# Side chain by side chain: a helical minibinder for YbgC

A patch of protein surface that mixes aromatic rings, acidic side chains and exposed backbone poses an awkward chemical problem. Covering the rings hides them from water, which is favorable, but any polar group buried along the way needs a new hydrogen-bonding partner. The acyl-CoA thioesterase YbgC from Alphaproteobacteria presented such a patch, assembled from loops, a strand and part of a helix.

The target sequence: MYFKKQHRLKVRVYYEDTDSGGIVYHSKYLNFAERSRTEFLRKNNLEQKKIKDKYGIVFVVKSLQIDYINFACLDDLLVIKTIVQDLNKAKVIFKQLIYKNKNIIAKILATVCCINNNGKICRMNDKIYYTLKMTGKETL

The starting design, an 83-residue helical minibinder: SSRRRAELQRLIERLLQRYWRRMRALGRRAGISSLPAYLFLRRMRRDLVRAKRRGASEAELRRVARRGMRDFIRYVRRALARQ

Predicted structure:
Amino acid sequence: MYFKKQHRLKVRVYYEDTDSGGIVYHSKYLNFAERSRTEFLRKNNLEQKKIKDKYGIVFVVKSLQIDYINFACLDDLLVIKTIVQDLNKAKVIFKQLIYKNKNIIAKILATVCCINNNGKICRMNDKIYYTLKMTGKETL
Amino acid sequence: SSRRRAELQRLIERLLQRYWRRMRALGRRAGISSLPAYLFLRRMRRDLVRAKRRGASEAELRRVARRGMRDFIRYVRRALARQ
Repeated sequence: MYFKKQHRLKVRVYYEDTDSGGIVYHSKYLNFAERSRTEFLRKNNLEQKKIKDKYGIVFVVKSLQIDYINFACLDDLLVIKTIVQDLNKAKVIFKQLIYKNKNIIAKILATVCCINNNGKICRMNDKIYYTLKMTGKETL
Repeated sequence: SSRRRAELQRLIERLLQRYWRRMRALGRRAGISSLPAYLFLRRMRRDLVRAKRRGASEAELRRVARRGMRDFIRYVRRALARQ
């Protein structure tokens, strides 16, 4: 049996994503990456509203690192690939690669932790942790 | 003519790819992040497109791109001096 442990999100670059010269704003890649992490979590039954309602846990971005390998322009179709690179009960590190066709555009590392209803950093519950662990062994 | 404008647009894209590679190589050698190179490239494209709309020649477009590269080199030198 073959398990697919990465997520792909397709994004079309629109005018709103670019400056007057037609190149994607540097910050928009981070927005595309956030959407991809959200859909990754959704597909793994970790819909964020449900997690908050059921466990009182909110995922928050602690830090982001991005490397701009190339640039994207208006009308480009981008593919954002997302995997879990590292995981413990306190945090998850997502590795995300943005492609135009076979060419890499950007690399992102997103460190995500949990906060509880008191706004305090907390550990993941076991269900969240093991769900992410089951997805966490594929390289990009 | 529309043929001439298309030729100049293709030149702009070639200049951007060439200078992107050079900016990335220089920034990497200098140990700085890729963000400044990205921002300077966006500025270069904007300046080239604007110049083309004003009727710039191929030679003028090449001069605009070279100026943008010189500005990036100056930025890198200043960044290294602050270390």

All the structures and changes in binding described here came from computation, and none from experiment.

The binder met the target with its first two helices. Helix 1 lay along the target's D67 to F71, while helix 2 reached across the target's H26 and Y29 to the loop running from D19 to Y25. A script chose substitutions in the binder, and each mutant was compared with the parent sequence, meaning the best design up to that point.

## R24L, L39Y and R45P

Together, R24L, L39Y and R45P were predicted to be strongly deleterious. The model could not place this mutant on the target with confidence, and the parent sequence stayed.

In the parent, R24 on helix 1 formed a salt bridge with the target's D67 and hydrogen-bonded to the backbone of Y68 and I69, which a leucine side chain cannot do. On helix 2, L39 rested against the target's H26, and R45 hydrogen-bonded to the backbone of its G21. Proline also tends to disrupt helices. Either R24L or R45P could plausibly have done the damage, but their effects were not separated.

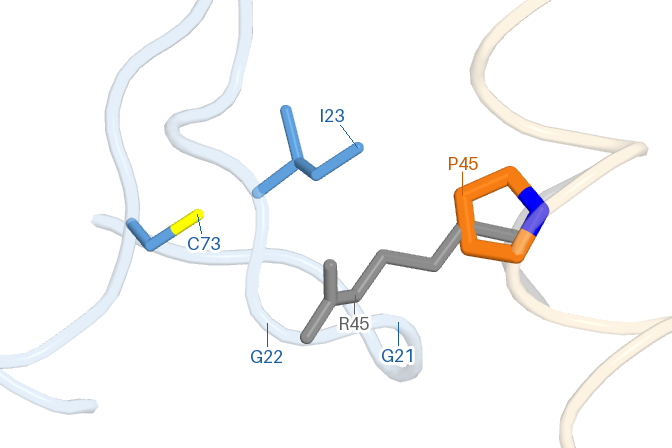
R45P beside the target's G21, G22, I23 and C73, with the old side chain in gray, the new one in orange and target residues in blue. Only one of the repeated predictions is pictured each time, with dashes for its possible hydrogen bonds; the description keeps to bonds found in a majority of the models.

## Y38F, L41M and R42W

The mutant carrying Y38F, L41M and R42W was less likely to bind, by the model, and was set aside.

All three positions lay on helix 2. Y38 had nestled among the target's I23, H26, Y29, Y68 and F71, hydrogen-bonding to Y29 and the backbone of V24. F38 lost those bonds and its contact with I23 and F71. M41 kept the leucine's contact with the target's F71 and added I23. W42 covered the same target residues as the arginine but gave up the salt bridge to D19, and the binder's R45 lost its bond to G21. The extra hydrophobic bulk apparently did not repay these polar losses.

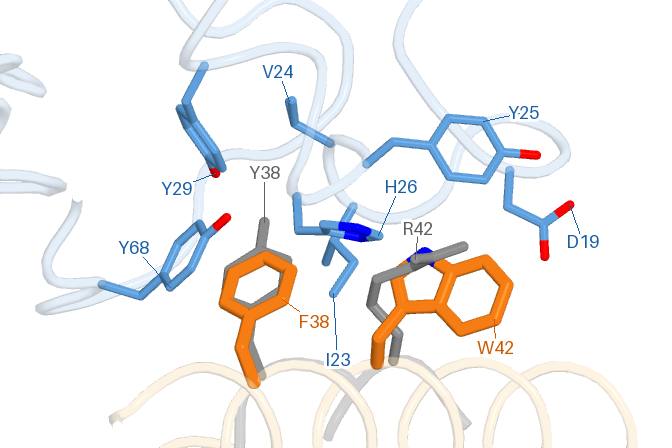
Y38F and R42W with the target's D19, I23, V24, Y25, H26, Y29 and Y68.

## Y38F

On its own, Y38F was predicted to be highly deleterious, so tyrosine remained. No reliable bound arrangement emerged.

Phenylalanine differs from tyrosine only by a hydroxyl, which suggests that the bonds to the target's V24 backbone and Y29 helped seat the ring. The previous mutant did dock with F38, however, so the hydroxyl was not an absolute requirement. Its other substitutions may have partly compensated.

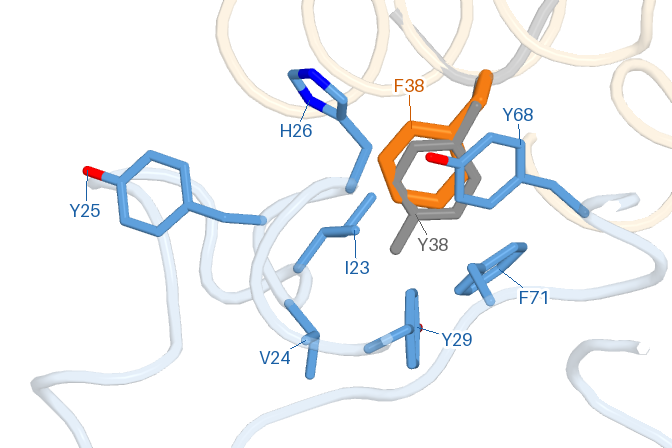
Y38F among the target's I23, V24, Y25, H26, Y29, Y68 and F71.

## R24L, L35F and R46K

Combining R24L, L35F and R46K made the binder far less likely to bind, by the model. Its position on the target became uncertain, and the parent sequence was retained.

On helix 2, L35 had sat against the target's H26 and Y68, while R46 only grazed S20 and G21. Lysine preserved the charge at 46, which left the larger ring at 35 and the loss of R24's polar contacts as likelier causes. Both mutants containing R24L fared very poorly, although neither tested it alone.

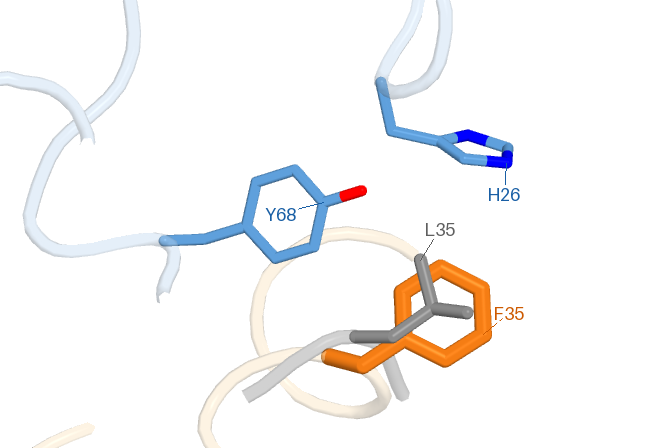
L35F next to the target's H26 and Y68.

## R46M

R46M was predicted to be neutral and was not adopted. Methionine traded the arginine's glancing contact with the target's S20 and G21 for packing against D19. In this parent, the edge of the interface seemed to have little use for a positive charge at 46.

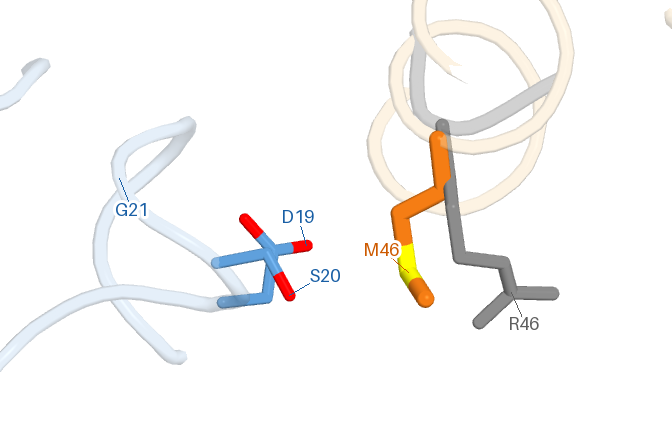
R46M near the target's D19, S20 and G21.

## L35V

With L35V, the binder was less likely to bind, by the model, and leucine was kept.

The shorter valine no longer reached the target's H26 and only brushed Y68. Farther along helix 2, R45 picked up contact with the target's G22 but lost its hydrogen bond to G21. Leucine's reach probably helped fill the space between the two target rings, and valine is also less comfortable in a helix.

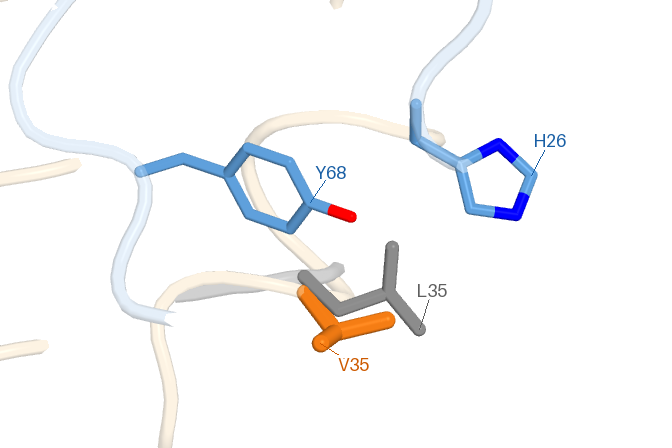
L35V with the target's H26 and Y68.

## S34D, L35F and R45Y

The predicted effect of S34D, L35F and R45Y was deleterious, leaving the parent sequence unchanged.

S34, at the start of helix 2, had hydrogen-bonded to the target's D67 and the backbone of Y68. Aspartate lost both bonds and brought a negative charge near D67, whose salt bridge with the binder's R24 also disappeared. F35 maintained contact with the target's H26 and Y68, so a ring could fit there. Y45 lay against the target's G22 and I23 without bonding to G21, and the binder's L16 settled onto F71. Charge repulsion was a plausible contributor, though S34D was never isolated.

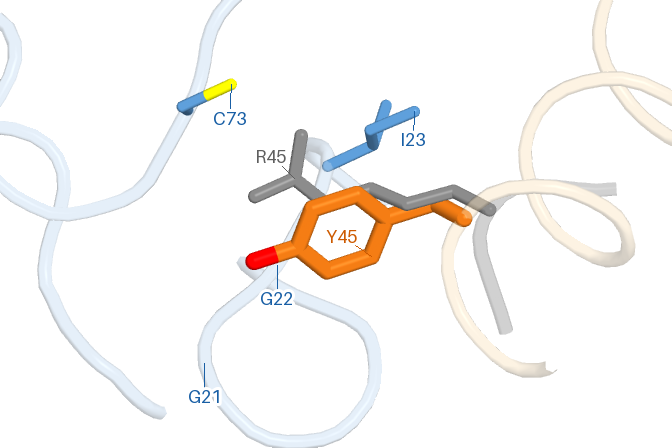
R45Y alongside the target's G21, G22, I23 and C73.

## W20T

W20T was predicted to be deleterious and was not carried forward.

The helix 1 tryptophan had spread across the target's Y68, I69, N70 and F71 and hydrogen-bonded to the backbone of I69. Threonine made no lasting contact, and the binder docked differently. A broad indole that supplies both surface and a hydrogen-bond donor appeared to help fix the binder's orientation.

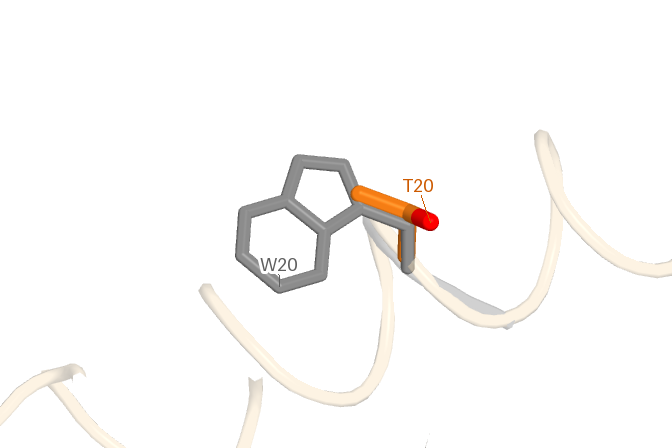
W20T, with the old binder laid onto the new pose and no target residue close enough to draw.

## L39Y, R45H and R46A

A mutant with L39Y, R45H and R46A was about as likely to bind as the parent sequence, by the model, and did not replace it.

Y39 still lay against the target's H26 and added a hydrogen bond to it. H45 preserved the bond to the target's G21 backbone and touched G21, G22 and I23, while A46 fell out of contact. Position 45 could thus make its bond without arginine, and L39Y looked an unlikely culprit in the first mutant.

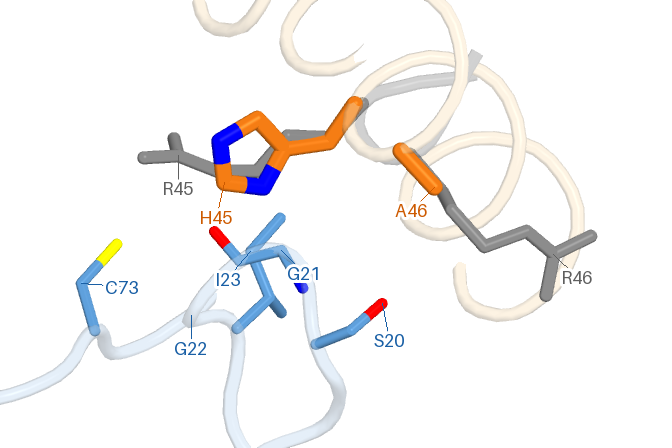
R45H and R46A near the target's S20, G21, G22, I23 and C73.

## L16N

L16N was predicted to be strongly beneficial, and this mutant became the parent sequence.

Both leucine and asparagine at this helix 1 position only skimmed the target's F71. The one new contact arose on helix 2, where V49 met the target's G21. A subtle shift in how the binder sat was possible, but the contacts did not explain so large a gain.

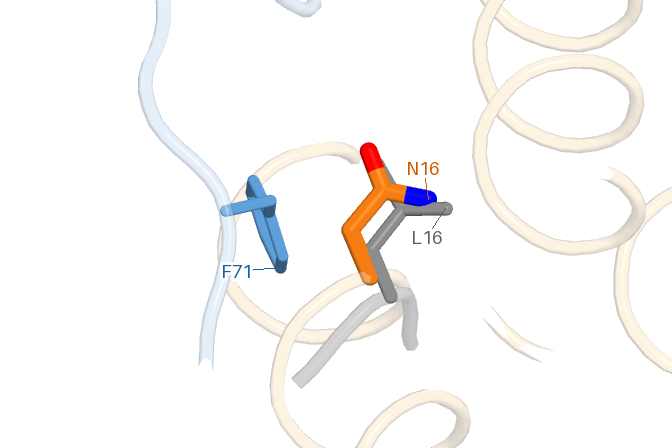
L16N beside the target's F71.

## A30N

The model rated A30N as neutral, and the parent sequence kept its alanine. Neither side chain at this position near the end of helix 1 made steady contact with the target, consistent with the lack of effect.

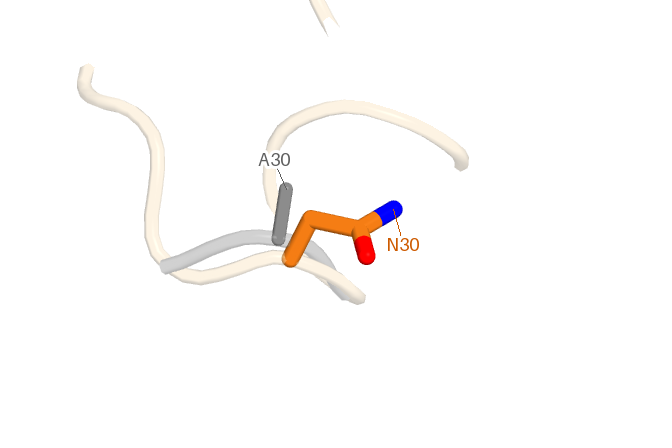
A30N, with no target residue near enough to be drawn.

## Q9R, E13M and R45S

Q9R, E13M and R45S together made the binder more likely to bind, by the model, and all three passed into the new parent sequence.

Position 9 stayed clear of the target. One turn along helix 1, E13 had made no steady contact, but M13 reached the target's F71 and C73, a good match for a flexible, nonpolar side chain. Little S45 kept the hydrogen bond to the target's G21 and the packing against G21 and I23. The binder's R46 now packed against the target's D19 and formed a salt bridge with it, while R42 lost its packing there. Either the added hydrophobic contact or this rearrangement could have helped, and no single substitution could claim the credit.

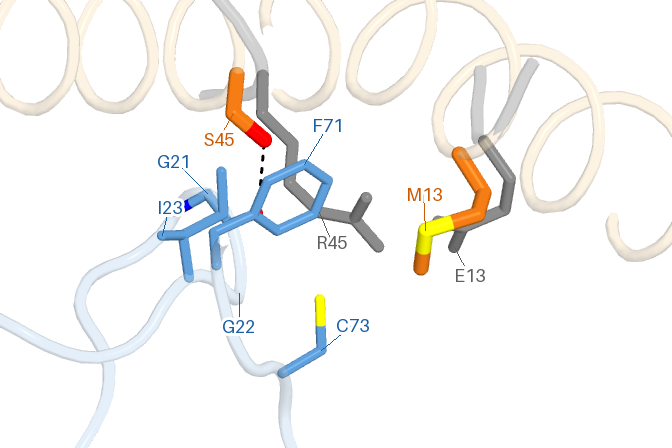
R45S and E13M with the target's G21, G22, I23, F71 and C73.

## S33D

S33D left the binder about equally likely to bind, by the model, and was not kept.

This position, in the loop between helices 1 and 2, had no steady target contact as either residue. The salt bridge between the binder's R24 and the target's D67 vanished, however, suggesting that this parent did not depend heavily on it.

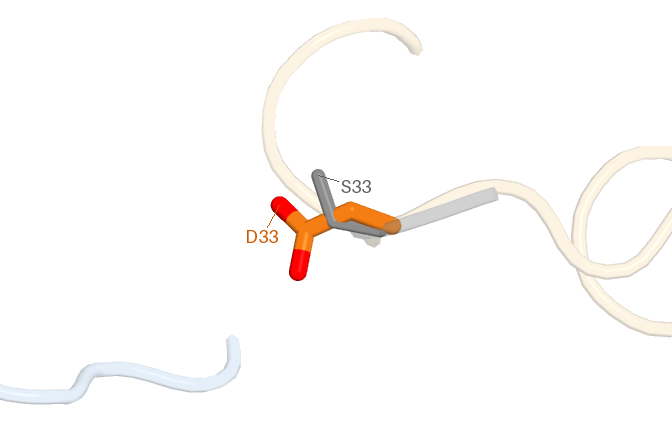
S33D, with no target residue within drawing distance.

## Y38R

For Y38R, the prediction was severely deleterious, and the parent sequence stood. The model found no convincing placement for the mutant.

Arginine can donate hydrogen bonds, but it would put a charged, flexible chain where tyrosine's ring fitted among the target's I23, H26, Y29, Y68 and F71. Taken with Y38F, this implied that the pocket favored ring and hydroxyl together.

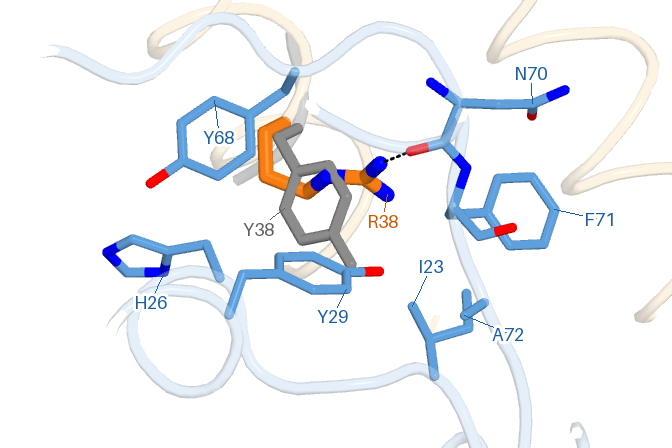
Y38R surrounded by the target's I23, H26, Y29, Y68, N70, F71 and A72.

## N16L, Q17R and G68S

The combination of N16L, Q17R and G68S was predicted to be neutral, so the parent sequence was again retained.

By now, the binder's N16 and Q17 both packed against the target's F71. L16 made only light contact with F71 and I23, and R17 merely grazed F71. The binder's position 68, on helix 3, stayed away from the target. Restoring leucine at no evident cost suggested that the earlier benefit of N16 depended on context, or that the accompanying substitutions masked its loss.

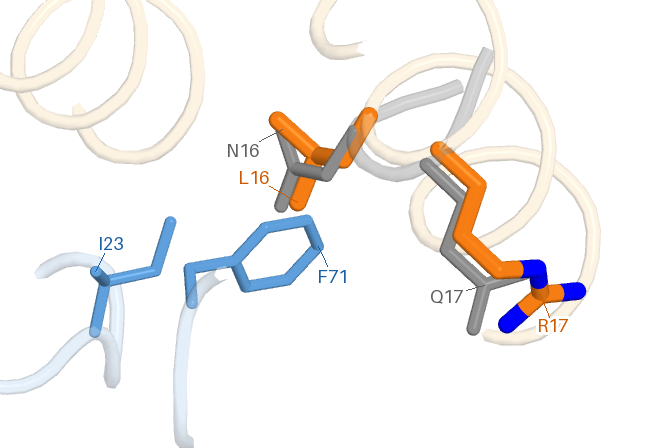
N16L and Q17R near the target's I23 and F71.

## S45Q, V49L and R53L

With S45Q, V49L and R53L, the mutant was less likely to bind, by the model, and was discarded.

Along helix 2, Q45 touched the target's I23 but lost the bond to G21. L49 left G21 and barely reached S20, and L53 lost the arginine's faint contact with S20. The binder's M13 slipped off the target's C73, and packing against D19 passed from R46 back to R42. The larger side chains at 45 and 49 may have nudged the helix away from the glycine-containing loop.

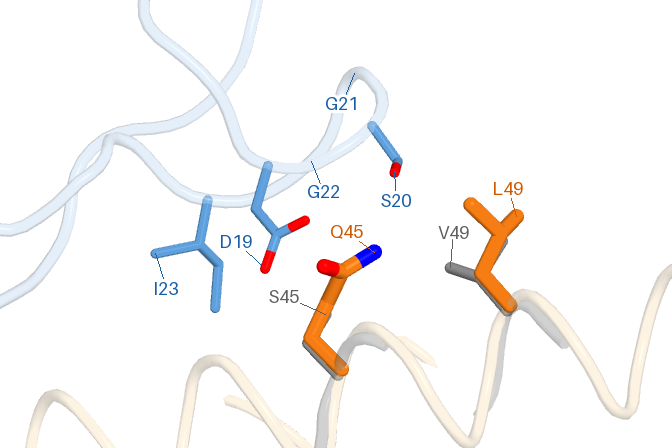
S45Q and V49L along the target's D19, S20, G21, G22 and I23.

## The final design

The best design carried Q9R, E13M, L16N and R45S. By the model, it was far more likely to bind than the starting design, and its interface was predicted with confidence.

Its sequence: SSRRRAELRRLIMRLNQRYWRRMRALGRRAGISSLPAYLFLRRMSRDLVRAKRRGASEAELRRVARRGMRDFIRYVRRALARQ

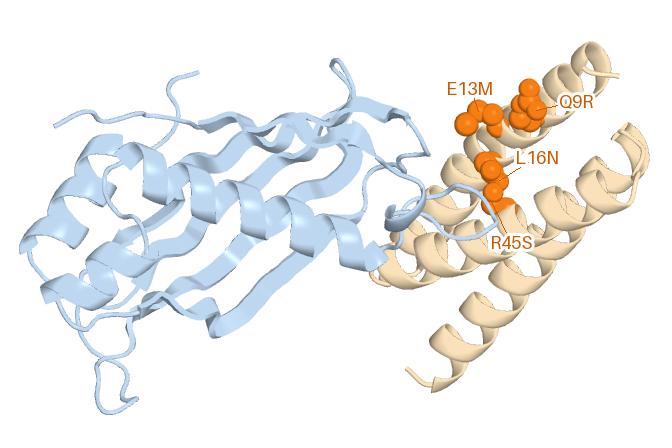
The final complex, with the target in pale blue, the binder in pale orange and side chains that differ from the start as orange spheres.

## What this target wants from a binder

The predictions favored an aromatic core with well-placed hydrogen bonds. Binder position 38 called for tyrosine, with its ring in the target's aromatic pocket and its hydroxyl bonding to Y29 and the V24 backbone. Tryptophan at 20 covered the target's Y68 to F71, and leucine at 35 spanned H26 and Y68. With less direct evidence, the predictions also supported serine at 34 and arginine at 24 near the target's D67, and arginine at 42 near D19.

Around that core, the best design placed methionine at 13 against the target's F71 and C73, asparagine at 16 beside F71 and valine at 49 against G21. Position 45 appeared to need a side chain able to bond to the target's G21 backbone, as arginine, histidine and serine all did. Positions 30 and 33 tolerated change, as did 39 and 46 in the starting design.

The clearest things to avoid, according to the predictions, were replacing Y38 and shrinking W20 or L35. Leucine at 24, aspartate at 34 and proline, tyrosine or glutamine at 45 also deserve caution, although they appeared only in combination with other substitutions.